# Mutations in a minibinder against a Flavobacterium branchiophilum acetyltransferase

Target, a probable GNAT family acetyltransferase: MITLQKANRQDIKIIQDIAYKTWPSTYQNIISKAQIAFMLDAFYNDKTLTDNILNKNHHFVLAYEGEQCLGFGSYEFDYQNTQKTRIHKLYLLPNCQGKGIGQELLTYITNEALQQHNIGLHLNVNKYNQAVLFYKKQGFEITKEYDLEIGQGYLMEDYIMEKKI

Starting binder, 85 residues: MNLKEIEAEFLGRVRATENADQLLAVQQEFFNTMGRARKALEESDFSEEEKKRQREAAAGVMRRVIALYDRLARIHAERAAAARQ

Predicted complex (target, then binder):
């Protein structure tokens, strides 16, 4: 049975563990191993995640099966005053794909967004990431292309995808 | 890897799909193929100017194949709905 619960700063190590287990398989055929390592350190170090939770209004939700955390999502309401909830992160352990957990996380985030009177969801996803197809199946549409310079000359070639709710 | 050949192959395969499951499988293979091409470009010794040109060409291929995918997804969804009448 899958249960969803809000995270707090004491859950940072769980979030880091999942991210470090998922990024290699997610991105190994898209970007270099060096870029994966750089981005994991930049986005998932203790200080960055603490700041996201405490100062940047990022909300985290964890998906559990019993005592095992299988994945997480993070989101921010009314992103840049657009009345849209931004999904910053959505990751599942590799062996948990295809069990509907991603859909459960999105449903949870959608209900949270509706409670905050947001009118849509939006996210960035690398254009070569098969998650594009998952988001299309969930009703998202590609609305823009956006190249994100990460630093050190690294690039993420992204789609912006959106869904009205 | 020749982007024109990849585009022609996958446009043909997307058009030939008979249902949503086939369409998804073909599109997943397309994403894998383009991802490998993108990584090979990143790891190459091409100049940044040439890499930029090839990124733009690949983005065009992505747009055209995804547009066809979207059209076929609607067709297969409509066919499935009609079959349930």
């Amino acid at each position: 049975m899958i249960t969803l619960q809000k995270a707090n700063r004491q859950d940072i190590k769980i979030i880091q563990d999942i991210a470090y287990k998922t990024w290699p398989s997610t991105y190994q055929n898209i970007i270099s191993k060096a870029q994966i390592a750089f981005m994991l350190d930049a986005f998932y170090n203790d200080k960055t995640l603490t700041d996201n939770i405490l100062n940047k209004n990022h909300h985290f939700v964890l998906a559990y099966e019993g005592e095992q955390c299988l994945g997480f999502g993070s989101y921010e309401f009314d992103y840049q005053n657009t009345q849209k909830t931004r999904i910053h992160k959505l990751y599942l352990l590799p062996n948990c794909q295809g069990k509907g957990i991603g859909q459960e996380l999105l449903t949870y985030i959608t209900n949270e967004a509706l409670q905050q009177h947001n009118i849509g969801l939006h996210l960035n996803v690398n254009k070569y990431n098969q998650a594009v197809l998952f988001y299309k199946k969930q009703g998202f549409e590609i609305t823009k292309e956006y190249d994100l310079e990460i630093g050190q000359g690294y690039l993420m070639e992204d789609y912006i995808m959106e869904k009205k709710i | 890897m020749n982007l024109k050949e990849i585009e022609a192959e996958f446009l043909g395969r997307v058009r030939a799909t008979e249902n949503a499951d086939q369409l998804l499988a073909v599109q997943q293979e397309f994403f894998n193929t383009m991802g490998r091409a993108r990584k090979a470009l990143e790891e190459s010794d091409f100049s940044e100017e040439e890499k930029k040109r090839q990124r733009e060409a690949a983005a065009g291929v992505m747009r055209r194949v995804i547009a066809l995918y979207d059209r076929l997804a609607r067709i297969h969804a409509e066919r499935a709905a009609a079959a349930r009448q």

The site on the target comprised a loop around Asn29 and Ile30, a second loop carrying Tyr128, the following helix with Gln130, Leu133 and Lys136, and the strand residues Ile142, Glu145, Leu155, Glu157 and Tyr159. The binder faced it with helices 2 and 3. All structures and binding outcomes here were computed predictions, not measurements. Each round made one mutation in the incumbent, the best design up to that point, and compared the two.

Round 1. The Met62 to Val variant looked, in prediction, like a far worse binder than the incumbent. Met62, on binder helix 3, had packed against target Tyr128, whereas with valine the binder could not be placed reliably. A short, β-branched side chain probably could not reach the ring as methionine did.

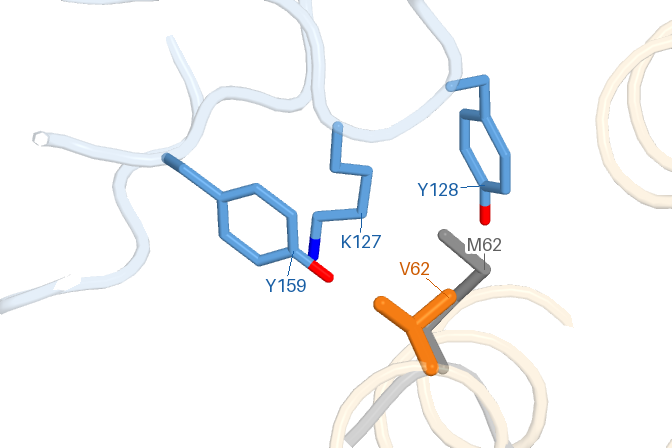
Met62 to Val overlaid on the earlier pose, with the old side chain gray, the new one orange, and target Lys127, Tyr128 and Tyr159 blue. Dashes in these pictures mark polar contacts in a single prediction; only those that persist from model to model count as bonds in the text.

Round 2. For Met62 to Leu, the predicted outcome was a large loss of affinity. Again no dependable pose emerged, although leucine is hydrophobic and close to methionine in size. Together, the two mutations suggested that packing against target Tyr128 depended on a flexible, unbranched chain at this position.

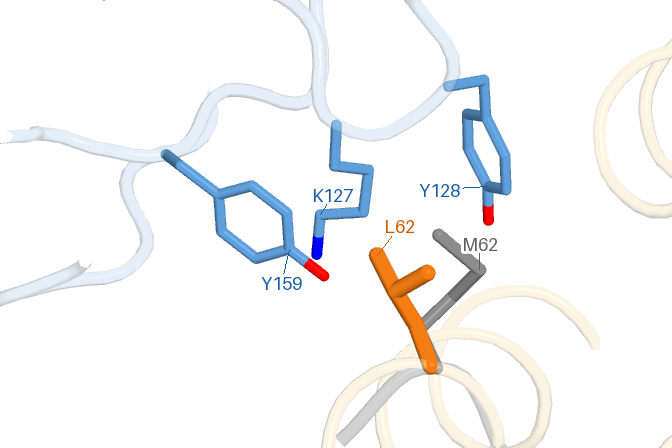
Met62 to Leu overlaid on the earlier pose, with target Lys127, Tyr128 and Tyr159.

Round 3. The Ala20 to Ser mutation enhanced predicted affinity, and the variant became the incumbent. Neither residue at this helix 2 position made a consistent contact with the target, so direct contacts did not explain the gain. The added hydroxyl may have acted within the binder itself.

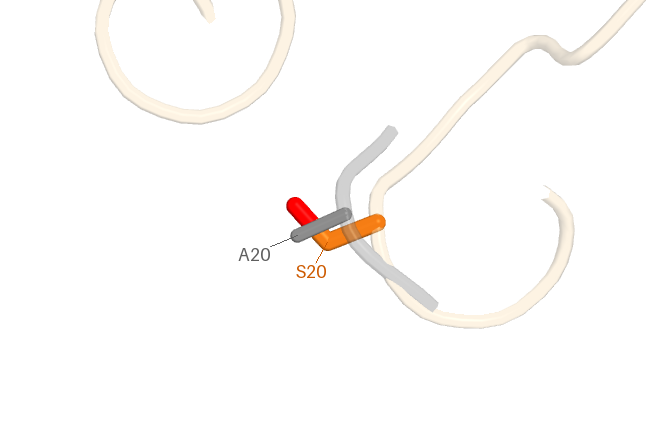
Ala20 to Ser, with no target residue near enough to be drawn.

Round 4. The Arg38 to Glu variant was modelled as a much weaker binder than the incumbent. From helix 2, Arg38 had formed a salt bridge with target Glu157, hydrogen-bonded to the backbones of Ile30 and Leu155, and lain against Ile30 and Tyr128. The variant had no reliable pose. Glutamate cannot donate those hydrogen bonds, and its negative charge probably repelled Glu157.

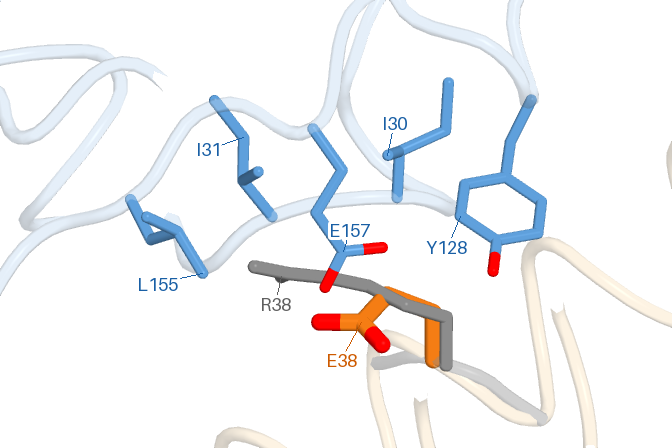
Arg38 to Glu overlaid on the earlier pose, with target Ile30, Ile31, Tyr128, Leu155 and Glu157.

Round 5. For Arg36 to Ser, the computed result was a steep loss of affinity. In the incumbent, this helix 2 arginine rested against target Asn29, and their backbones shared a hydrogen bond. Serine kept neither contact and the binder shifted, taking binder Arg55 off target Glu157 and binder Ile66 off target Ile142. The long side chain may have steadied an alignment on which helix 3 also relied.

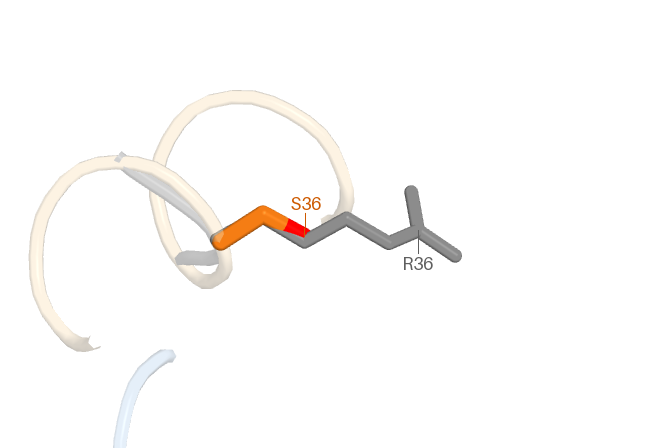
Arg36 to Ser, with the earlier binder overlaid on the variant's pose and no target residue within drawing distance.

Round 6. The Gln27 to Ser mutation raised predicted affinity and was carried forward with Ser20 in the new incumbent. Both glutamine and serine, on helix 2, packed against target Leu133, so the contacts left the gain unexplained. One possibility was that a small side chain fitted beside the leucine more easily than a long polar one.

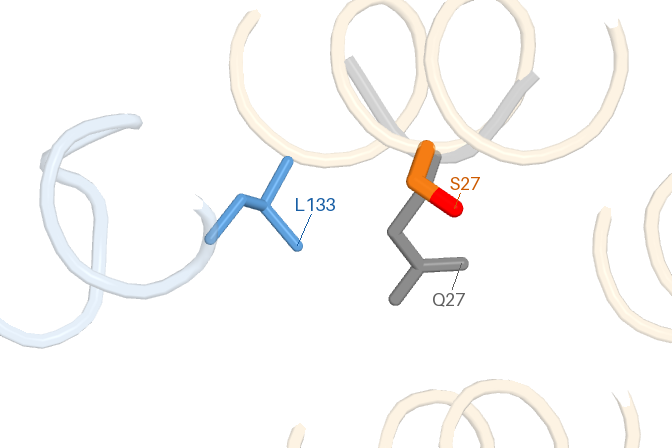
Gln27 to Ser, with target Leu133.

Round 7. The Gln28 to Tyr variant was predicted to bind neither better nor worse than the incumbent, which was retained. Gln28, on helix 2, had packed against target Gln130 and made a backbone hydrogen bond to it. Tyrosine lacked that bond but touched both Gln130 and Leu133, while binder Ser27 lost its contact with Leu133. The new aromatic packing may simply have offset these losses.

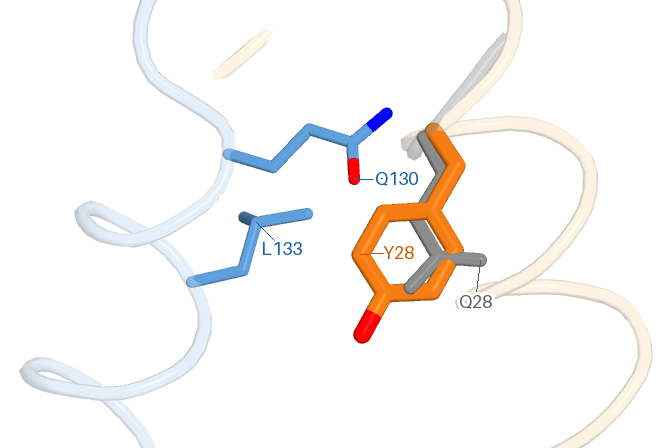
Gln28 to Tyr, with target Gln130 and Leu133.

Round 8. For Asn32 to Thr, the predicted outcome was essentially no change in affinity, and asparagine stayed. Threonine preserved the hydrogen bond from this helix 2 position to target Gln130, as a small polar residue could be expected to. Binder Phe31 and Met62 also gained contact with target Lys127, without evident benefit.

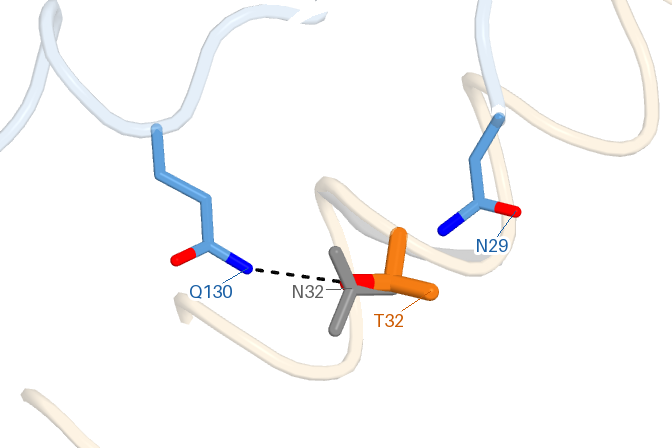
Asn32 to Thr, with target Asn29 and Gln130.

Round 9. The Ile66 to Val mutation was about neutral for computed affinity and was not kept. Ile66, on helix 3, had sat against target Ile142 and Tyr159. Valine, one carbon smaller, only grazed these residues and Lys136, while binder Met62 gained contact with target Lys127. Either close packing here mattered little or the new contact compensated.

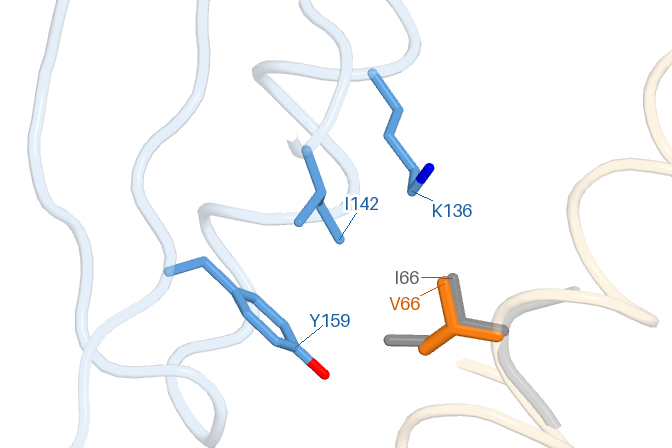
Ile66 to Val, with target Lys136, Ile142 and Tyr159.

Round 10. The Leu24 to Glu variant looked comparable to the incumbent in predicted binding and did not replace it. Leu24, on helix 2, had made a hydrophobic contact with target Leu133, whereas glutamate only brushed Leu133 and Lys137. Tolerance of a charge suggested a position at the rim of the interface, where a carboxylate could remain in water.

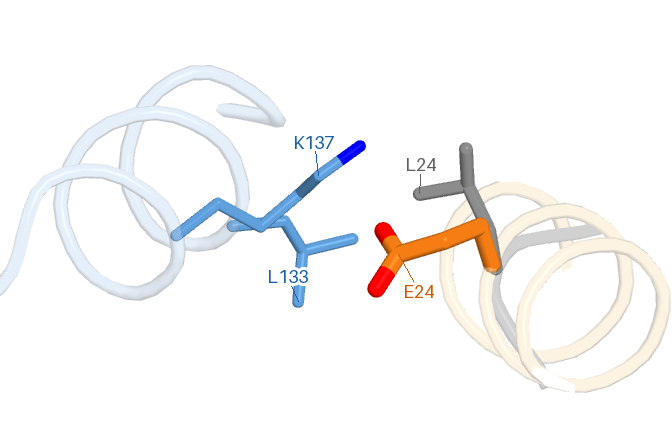
Leu24 to Glu, with target Leu133 and Lys137.

Round 11. For Asn32 to Gln, the modelled affinity was about unchanged, and the incumbent stood. The longer amide lost the hydrogen bond to target Gln130 and scarcely reached that residue. Since threonine had kept the bond with the same outcome, it probably contributed little on its own.

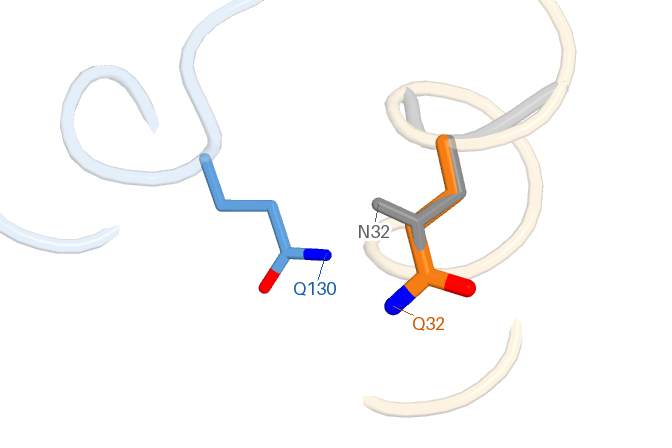
Asn32 to Gln, with target Gln130.

Round 12. The Ala58 to Glu mutation sharply reduced predicted affinity. Both residues, on helix 3, made only glancing contact with target Tyr128. The difference appeared at binder Arg38, which lost its packing against target Ile30 and its hydrogen bonds to the backbones of Ile30 and Leu155. The new negative charge may have drawn the arginine away from these partners.

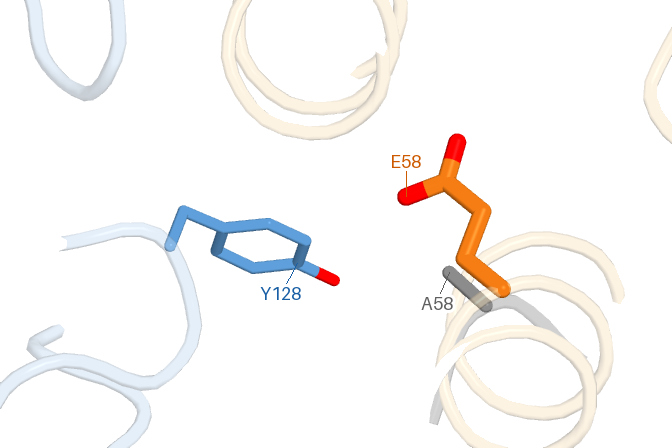
Ala58 to Glu, with target Tyr128.

Round 13. The Met34 to Tyr variant was predicted to be a far poorer binder than the incumbent. Like methionine, tyrosine reached from helix 2 to target Tyr128. However, binder Gln28 lost its backbone hydrogen bond to target Gln130, and binder Arg38 lost both its packing against target Ile30 and its bond to the Leu155 backbone. The rigid, bulky ring probably kept neighbouring residues from seating properly.

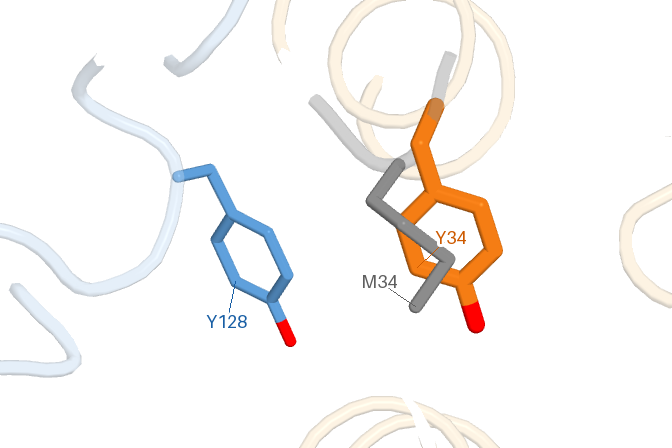
Met34 to Tyr, with target Tyr128.

Round 14. For Gly35 to Val, the predicted outcome was a loss of affinity. Glycine, on helix 2, had only skimmed target Asn29, Ile30 and Tyr128. Valine packed against Asn29 and Tyr128, and binder Lys39 gained a hydrogen bond to Asn29. Yet binder Arg36 lost both its contacts with Asn29, and binder Arg38 lost its bond to the Ile30 backbone. The absence of a side chain had apparently let the helix lie close to this target loop.

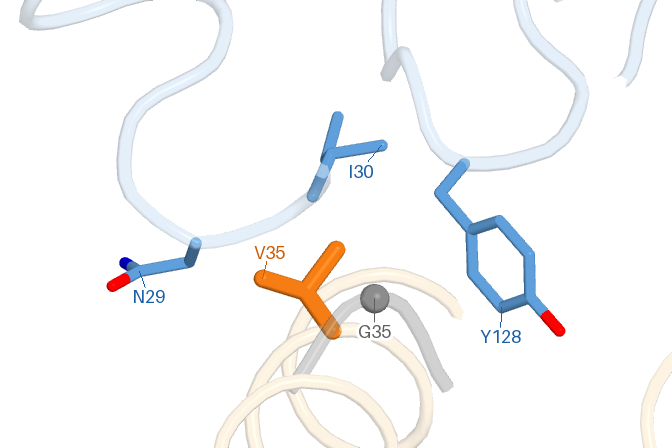
Gly35 to Val, with target Asn29, Ile30 and Tyr128.

Round 15. The Ala58 to Met mutation had no clear effect on predicted affinity, and alanine was retained. Methionine packed against target Tyr128, which alanine had hardly reached, but the added contact brought no advantage. Because a long neutral chain fitted here, the earlier glutamate result more likely reflected charge than size.

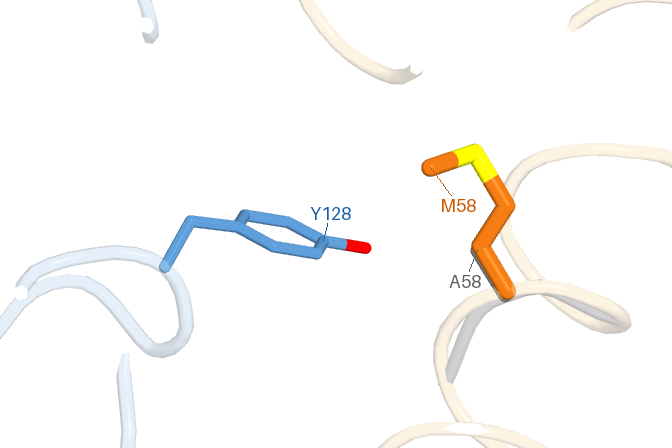
Ala58 to Met, with target Tyr128.

Round 16. The Tyr69 to Met variant was modelled as a weaker binder than the incumbent. Tyr69, on helix 3, had lain against target Leu133 and Lys136, whereas methionine only grazed Leu133. Binder Gln28 gained contact with that leucine and binder Leu24 lost it. The broad ring probably covered this face of the target helix better than a slender chain could.

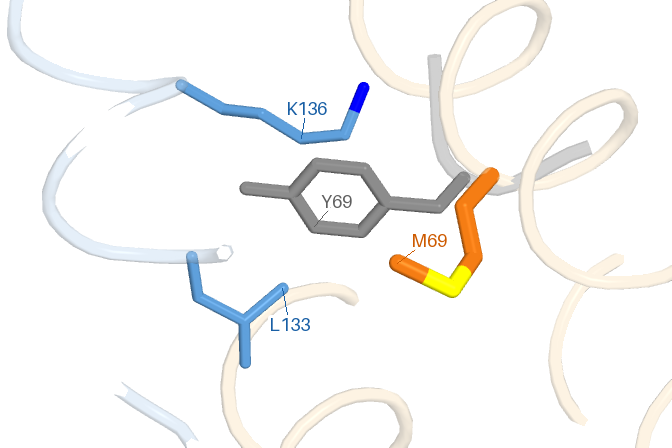
Tyr69 to Met, with target Leu133 and Lys136.

The best design overall was the round 6 variant, carrying Ala20 to Ser and Gln27 to Ser. It was predicted to bind far better than the starting design, and its interface was modelled with confidence.

Final binder: MNLKEIEAEFLGRVRATENSDQLLAVSQEFFNTMGRARKALEESDFSEEEKKRQREAAAGVMRRVIALYDRLARIHAERAAAARQ

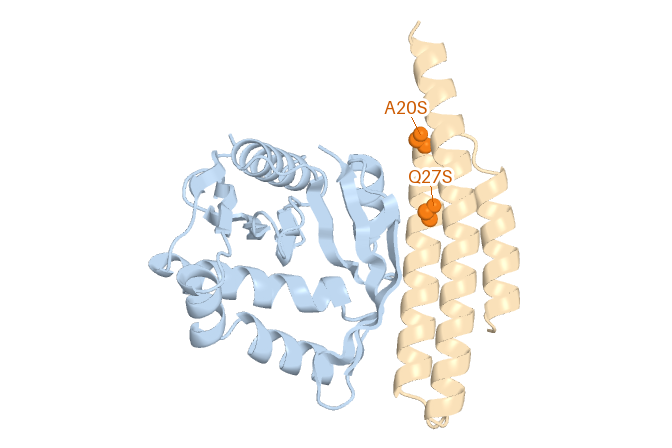
The final complex, with the target pale blue, the binder pale orange, and the mutated side chains Ser20 and Ser27 as orange spheres.

The predictions favored a binder with arginine at position 38, linking target Glu157, Ile30 and Tyr128, and arginine at 36 against target Asn29. They also favored flexible methionines at 34 and 62 against target Tyr128, glycine at 35, tyrosine at 69 across target Leu133 and Lys136, and serines at 20 and 27. Binder Phe31, Lys39 and Arg55 contributed further contacts, and Arg63 and Asp70 formed salt bridges with target Glu145 and Lys136 respectively, but none of these five was mutated, so their importance remained untested.

Binder positions 24, 28, 32 and 66 tolerated the replacements tried, and 58 accepted methionine. The predictions disfavored negative charge at 38 or 58, branched side chains at 62, a bulky ring at 34, added bulk at 35, shortening to serine at 36, and loss of the ring at 69.